Designing a minibinder for the ligand binding domain of a MmyB-like regulator

The target, from an actinomycete MmyB-like transcription regulator: MGPEIQDIFDALDPHPAVVYNARYDILATNPAYRDLFVVPETVGTGIRNVLWPLFTVSEEACPVVHRTQELPIMVSTLRGAYGRHTGEPAWESFVEQLSAASPYFAELWRSGDVAPPGPRVKTFRHWATTGEIRMTSVSLSVNGLPECRIVAYTPADEESGERVAALRRRRKA

The starting binder, 82 residues long: SDEKREHLIDLLLELIYEGNYENVEFILIVLKDYKDYFLVKIYAITKNGKVEYYELKFPKDISYEEMDKRIKEVIELIEKLN

The two are predicted to dock like this:
Amino acid sequence: MGPEIQDIFDALDPHPAVVYNARYDILATNPAYRDLFVVPETVGTGIRNVLWPLFTVSEEACPVVHRTQELPIMVSTLRGAYGRHTGEPAWESFVEQLSAASPYFAELWRSGDVAPPGPRVKTFRHWATTGEIRMTSVSLSVNGLPECRIVAYTPADEESGERVAALRRRRKA
Amino acid sequence: SDEKREHLIDLLLELIYEGNYENVEFILIVLKDYKDYFLVKIYAITKNGKVEYYELKFPKDISYEEMDKRIKEVIELIEKLN
């Protein structure tokens, strides 16, 4: 990511923000994103894919509250991008491995259904928070980075903003 | 009361942010605060997509020292994943 785009991405703090590609591989995160979605500070050399935890852990551990609304939308988006990448080993391997690991992913992938647009407000859970966290998502494409998106989350209400701020304060203590 | 819960949260944050995890890409946690105990479920997702699961029950009369010890043991187990 160029230095100008990095400056803009960094200015999104304290709002959770992520950069991912069309396969949902995580390319960058800020501290607020890591607070909310619990990405270890030590980054391995492997590709961290946001769909993997959403489909492979129990529903109660999943940060997405409304899974049956949101996961079909994400899979539909993935399938649209897959059409531009058929035959590429990394894409084929990813789809095959996640299908083997998650019957729900396999069902959504096989169905081919087009999911309707989801609400802009997303509802999340966090293990340290007793209430839900409602965030408005904003997705930005970047000229010159055609298969990447910057996604930022802003609180949809005051209590969600306070819950995110409380996680930030606790990280810094 | 709430003091042990807050300590457990801080230990779990230590697990997430301060462990040396070369082969773990995600950690997801469930914390339940029941009448007589805390239930902690920890999911560690490795680079190969394997999901490792750890479950801990902490009686509410557990000592802070024993709570610390049990969380440190899980950190060590997760650090050894390949």

At the outset, the binder's first helix lies against the target's W127, A128 and R170. Its strands reach target P40, R48 and a stretch from W52 to A61. Every structure and outcome here reflects how a predictive model sees the interface, and none comes from an experiment. Each round changes the best design so far and is compared with it.

1. What do F26→Y and Y43→I, on the binder's first and second strands, do? The modelled interaction gets much weaker. Y26 hydrogen-bonds to the backbone of target I47 and still touches P53, but gives up the packing F26 had on I26, R48 and N49. I43 has no lasting contact, whereas tyrosine lay on target V57 and A61 and hydrogen-bonded to S58. The new bond apparently cannot repay these losses, and the starting design stays.

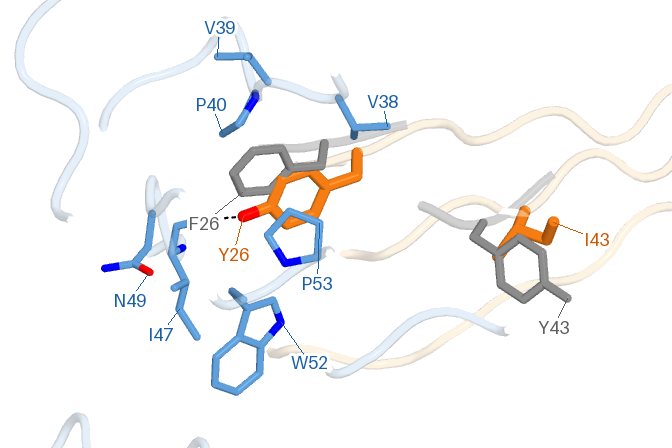
F26→Y and Y43→I near target P40, I47 and P53, with old side chains gray, new ones orange and target residues blue. These views use one predicted model apiece and draw its polar contacts as dashes; some don't hold up in repeat predictions, and the text doesn't count them.

2. How about L13→Y in the helix, with F26→P? The modelled interaction gets stronger. Y13 keeps leucine's contacts with target W127 and R170 and also reaches A128. The binder shifts: P26 rests on target V38 and P40, and binder E25 hydrogen-bonds to the backbone of target E41 and T42, while binder Y17 loses its bonds to R34 and D35. The broader ring or the new seat on the loop could explain the gain. Both changes carry forward.

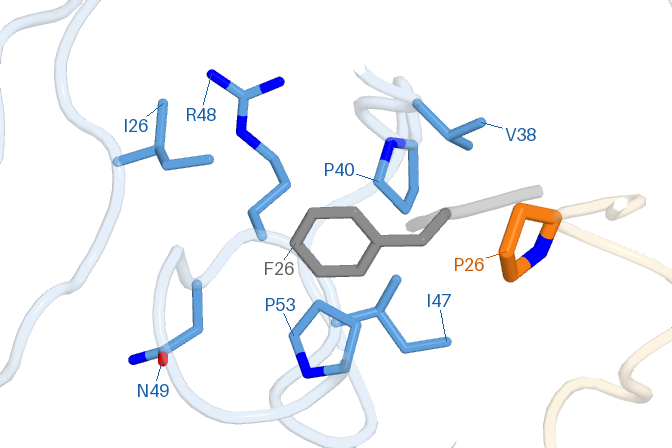
F26→P among target V38, P40, R48 and P53.

3. What if the helix takes E6→D and Y13→L? The binder is less likely to bind, by the model. The shorter D6 still forms a salt bridge with target R170, while L13 no longer reaches A128. That hints that tyrosine's reach matters, although D6 may share the blame. Neither change is kept.

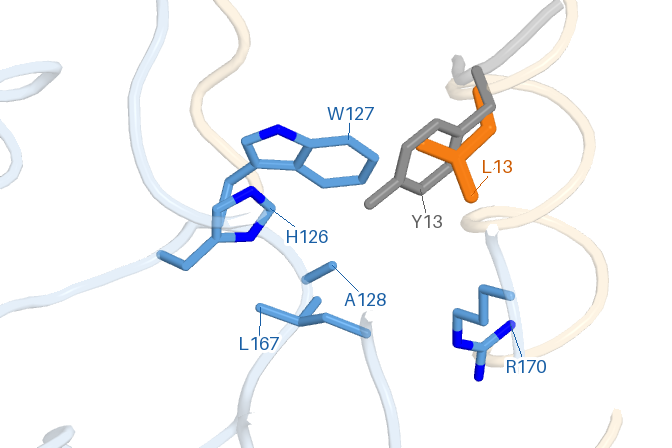
Y13→L beside target W127, A128 and R170.

4. Where do V30→A and L31→D, in the first strand, lead? To a much weaker modelled interaction, with no reliable placement of the binder. V30 lay on target E60 and A61, and L31 on W127. Alanine offers less surface, and aspartate would bring a charge against an aromatic ring, so either could be responsible. Both are dropped.

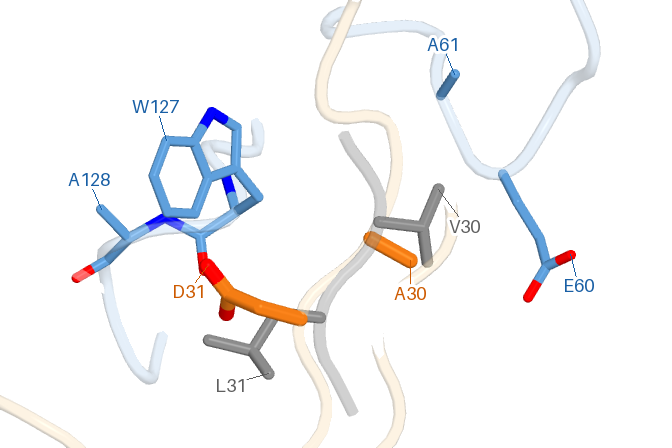
V30→A and L31→D laid onto the earlier design's pose, by target E60, A61 and W127.

5. What follows from I9→Q in the helix and I45→R in the second strand? By the model, binding is far less likely, and the binder's position is uncertain. I9 nestled against target W127, A128 and R170, while I45 had no stable contact in the current pose. A polar amide at 9 is the natural suspect, though arginine could also disturb the binder's own sheet. We keep both isoleucines.

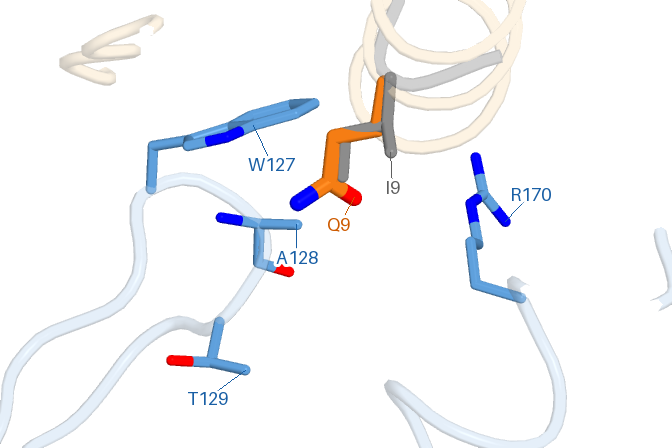
I9→Q overlaid on the earlier design's pose, near target W127, A128 and R170.

6. And I9→L together with Y13→Q? The modelled interaction weakens sharply. L9 touches the same target residues as isoleucine did, but Q13 keeps only R170. The binder shifts, its L31 leaving target W127 and its P26 and L28 leaving V38. Losing the ring at 13 plausibly loosens the grip on W127, although leucine's different branching may contribute. The pair is set aside.

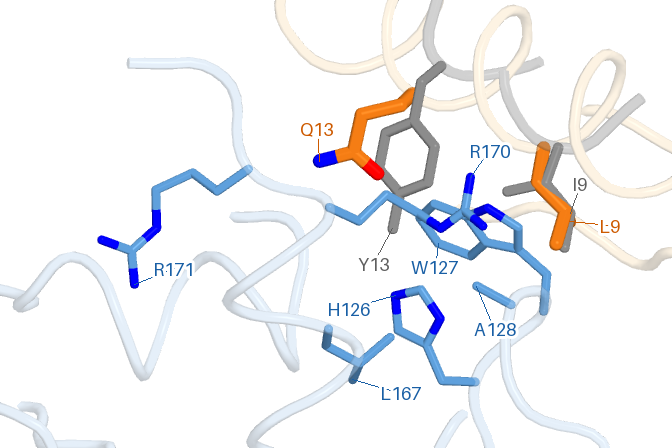
I9→L and Y13→Q facing target W127, A128 and R170.

7. What comes of L28→W and I29→M in the first strand? The modelled interaction is about as strong as before. W28 spreads over target P53, L54, V57 and A61 through P63, and hydrogen-bonds to the backbone of F37, while M29 stays on W127. But the pose moves, costing binder E25 its hold on target P40 and E41. Gains and losses seem to cancel, and the best design so far stands.

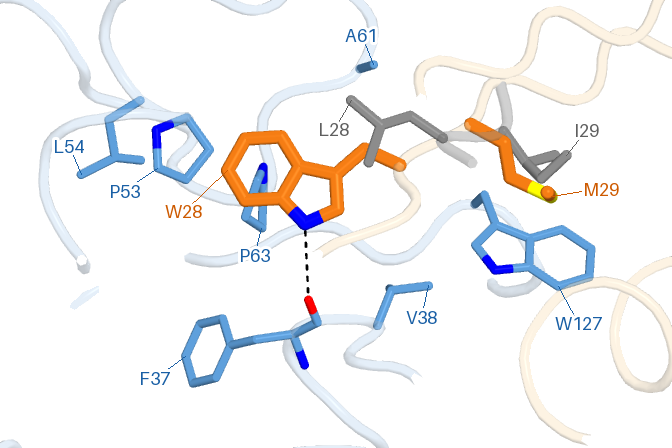
L28→W and I29→M with target F37, P53, A61 and W127.

8. How does the helix respond to I9→F and L12→F? The binder becomes much less likely to bind, by the model, which cannot settle on a pose. Both original side chains lay against target W127. Phenylalanine is hydrophobic too, but these larger, rigid rings may crowd the site. Neither stays.

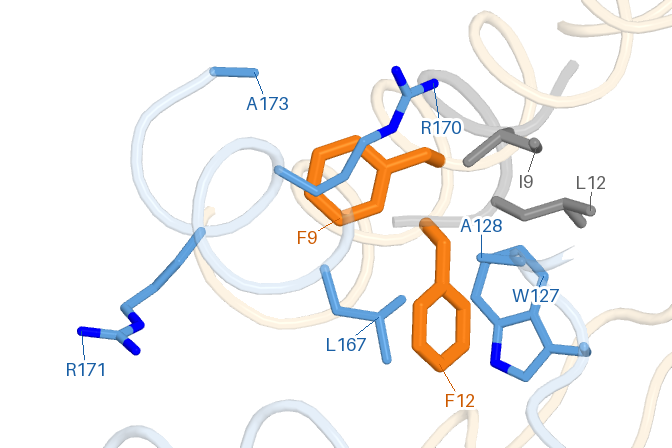
I9→F and L12→F laid onto the earlier design's pose, around target W127 and R170.

9. Suppose we pair E6→D with K47→R, in a binder loop? The modelled interaction gets weaker. D6 keeps the salt bridge to target R170 and adds a backbone hydrogen bond. R47 lies on target V43, where lysine only grazed T42 and T45. These contacts do not explain the decline. D6 is shared with round 3, which casts suspicion on it without isolating it, so E6 and K47 remain.

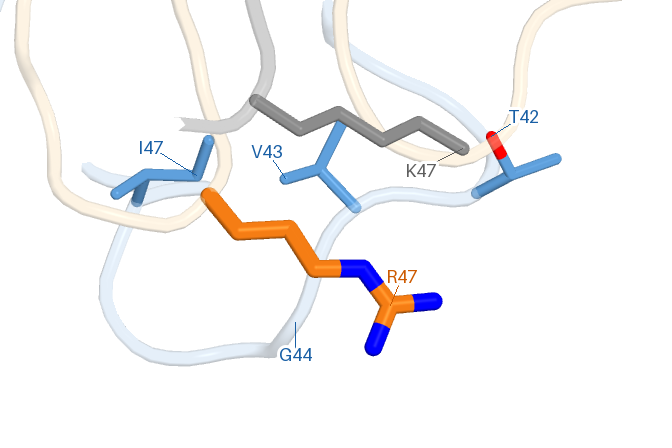
K47→R next to target T42, V43 and G44.

10. What about R5→G with L12→F, both in the helix? Binding is far less likely, by the model, and no dependable pose emerges. R5 only brushed target A128 and T130, but glycine tends to destabilize helices. F12 again replaces a leucine on target W127, so crowding is a recurring possibility. Both changes are discarded.

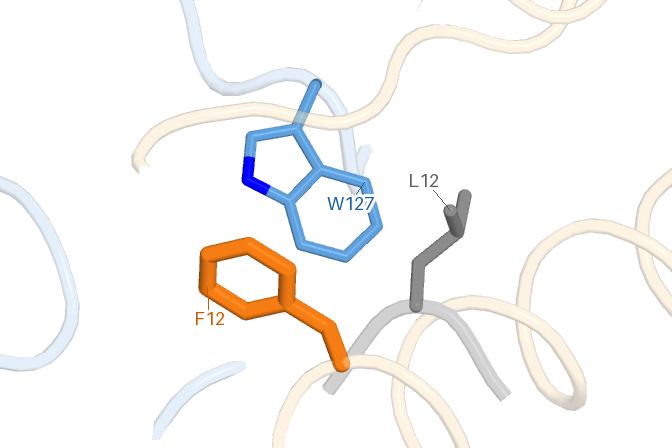
L12→F overlaid on the earlier design's pose, beside target W127.

11. What happens with E25→R and L28→T in the first strand? The result is a weaker modelled interaction. R25 still lies on target P40 and E41, but the hydrogen bonds to E41 and T42 vanish. Arginine cannot accept bonds from backbone NH groups as a carboxylate can. The small T28 loses target V38 and scarcely reaches V57 and A61. Either loss could matter, and neither change is adopted.

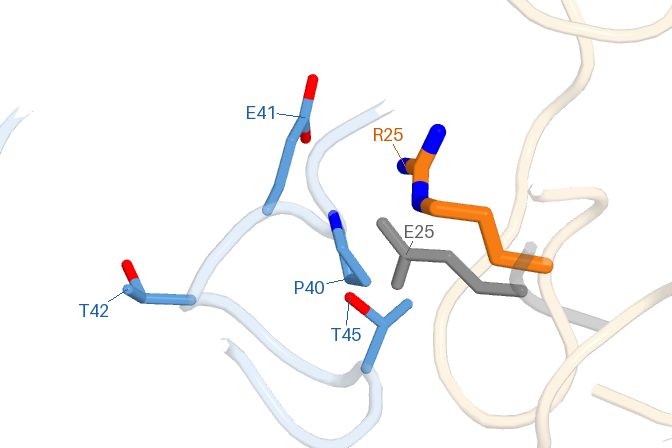
E25→R at target P40, E41 and T42.

12. And E25→D with L28→Y, at the same positions? The design is more likely to bind, by the model. D25 preserves the hydrogen bonds to the backbone of target E41 and T42, and to T42 itself. Y28 lies on target V38 and V57 but leaves A61. The contacts show no obvious source of the gain, though a shorter acid may pay less to hold still. Both changes enter the best design so far.

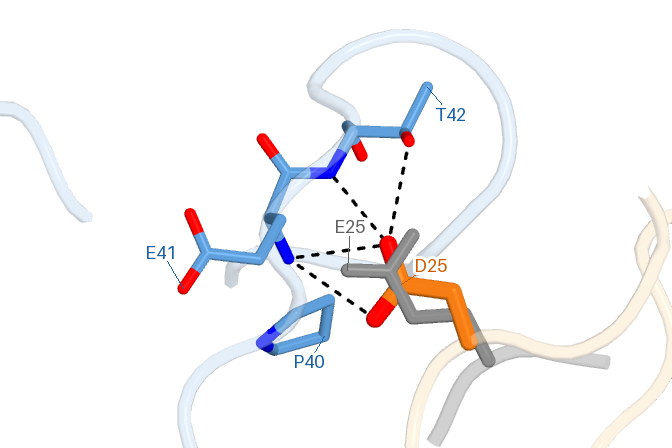
E25→D against target P40, E41 and T42.

13. What do E6→Q and Y28→F bring? A large drop in the strength of the modelled interaction. Neutral Q6 loses the salt bridge and hardly meets target R170. F28 keeps target V38 and V57 and adds P53 and A61. The lost charge is the clearer explanation, but tyrosine's hydroxyl goes at the same time. E6 and Y28 stay.

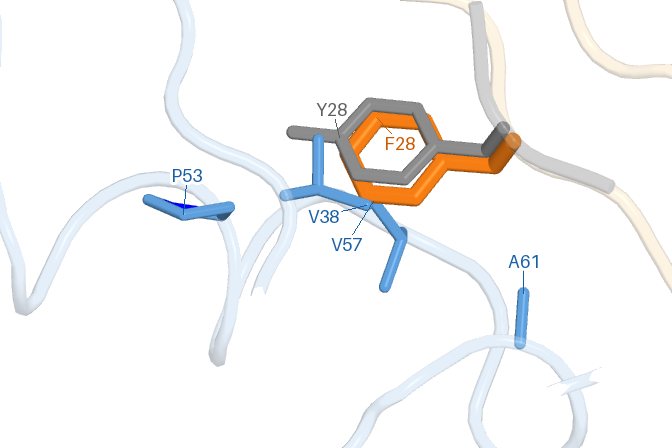
Y28→F among target V38, P53, V57 and A61.

14. How do I9→E and I27→D play out? By the model, the binder is much less likely to bind. It takes a different pose, in which neither acid makes a consistent target contact. I27 only skimmed target V38, whereas I9 sat firmly against W127, so the cost of burying a charge at 9 may be what displaces it. Neither is retained.

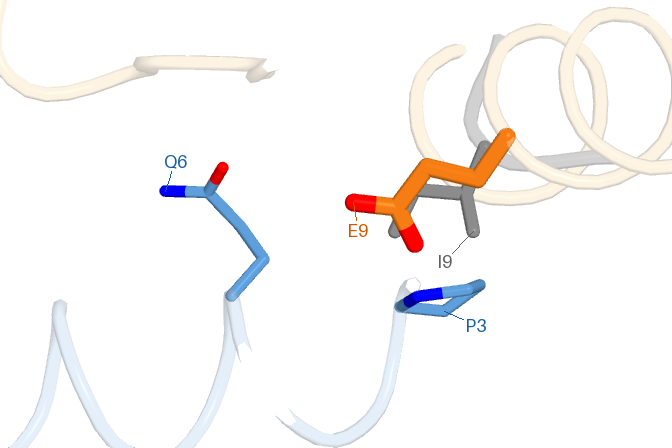
I9→E with the old binder laid onto the new pose, near target P3 and Q6.

15. What of I27→F and I29→W in the first strand? The modelled interaction gets far weaker, and the binder has no trustworthy placement. I27 sat at the edge of target V38, and I29 against W127. Flexible methionine at 29 kept that contact in round 7, so rigid bulk at either position may be the trouble. The isoleucines remain.

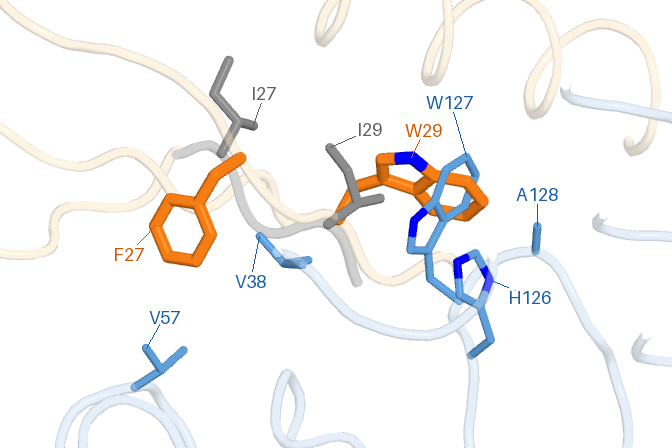
I27→F and I29→W laid onto the earlier design's pose, by target V38 and W127.

The best design overall comes from round 12 and carries L13→Y, E25→D, F26→P and L28→Y. By the model, it is far more likely to bind than the start, and its interface is predicted with confidence.

Its sequence: SDEKREHLIDLLYELIYEGNYENVDPIYIVLKDYKDYFLVKIYAITKNGKVEYYELKFPKDISYEEMDKRIKEVIELIEKLN

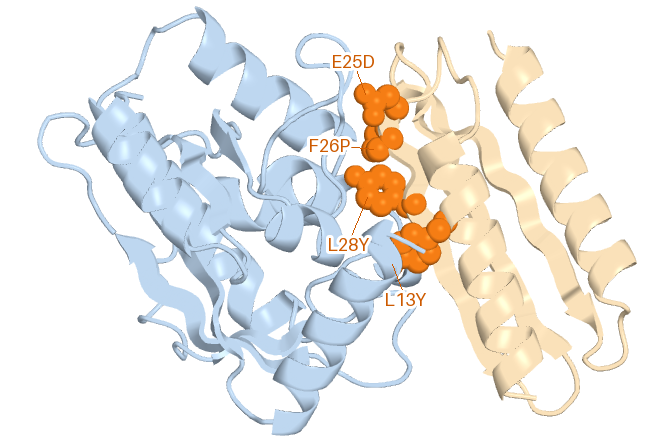
The final complex, target pale blue and binder pale orange, with side chains that differ from the start as orange spheres.

So what does this target want? The predictions favor a hydrophobic cluster around its W127, with aliphatic side chains at binder positions 9, 12, 16, 29 and 31 and tyrosine at 13. They favor acids, E6 and D10, facing target R170. At the target's V38 to T42 loop, they favor aspartate at 25 to accept hydrogen bonds, proline at 26, and tyrosine at 28 spanning V38 and V57. Binder V30 and K41 meet target E60 through packing and a salt bridge, and Y43 rests on S58.

The predictions discourage polar groups at 9 and 31, large rings at 9, 12 and 29, and removing the acid at 6 or 25. Because the changes came in pairs, each single-position preference remains an inference.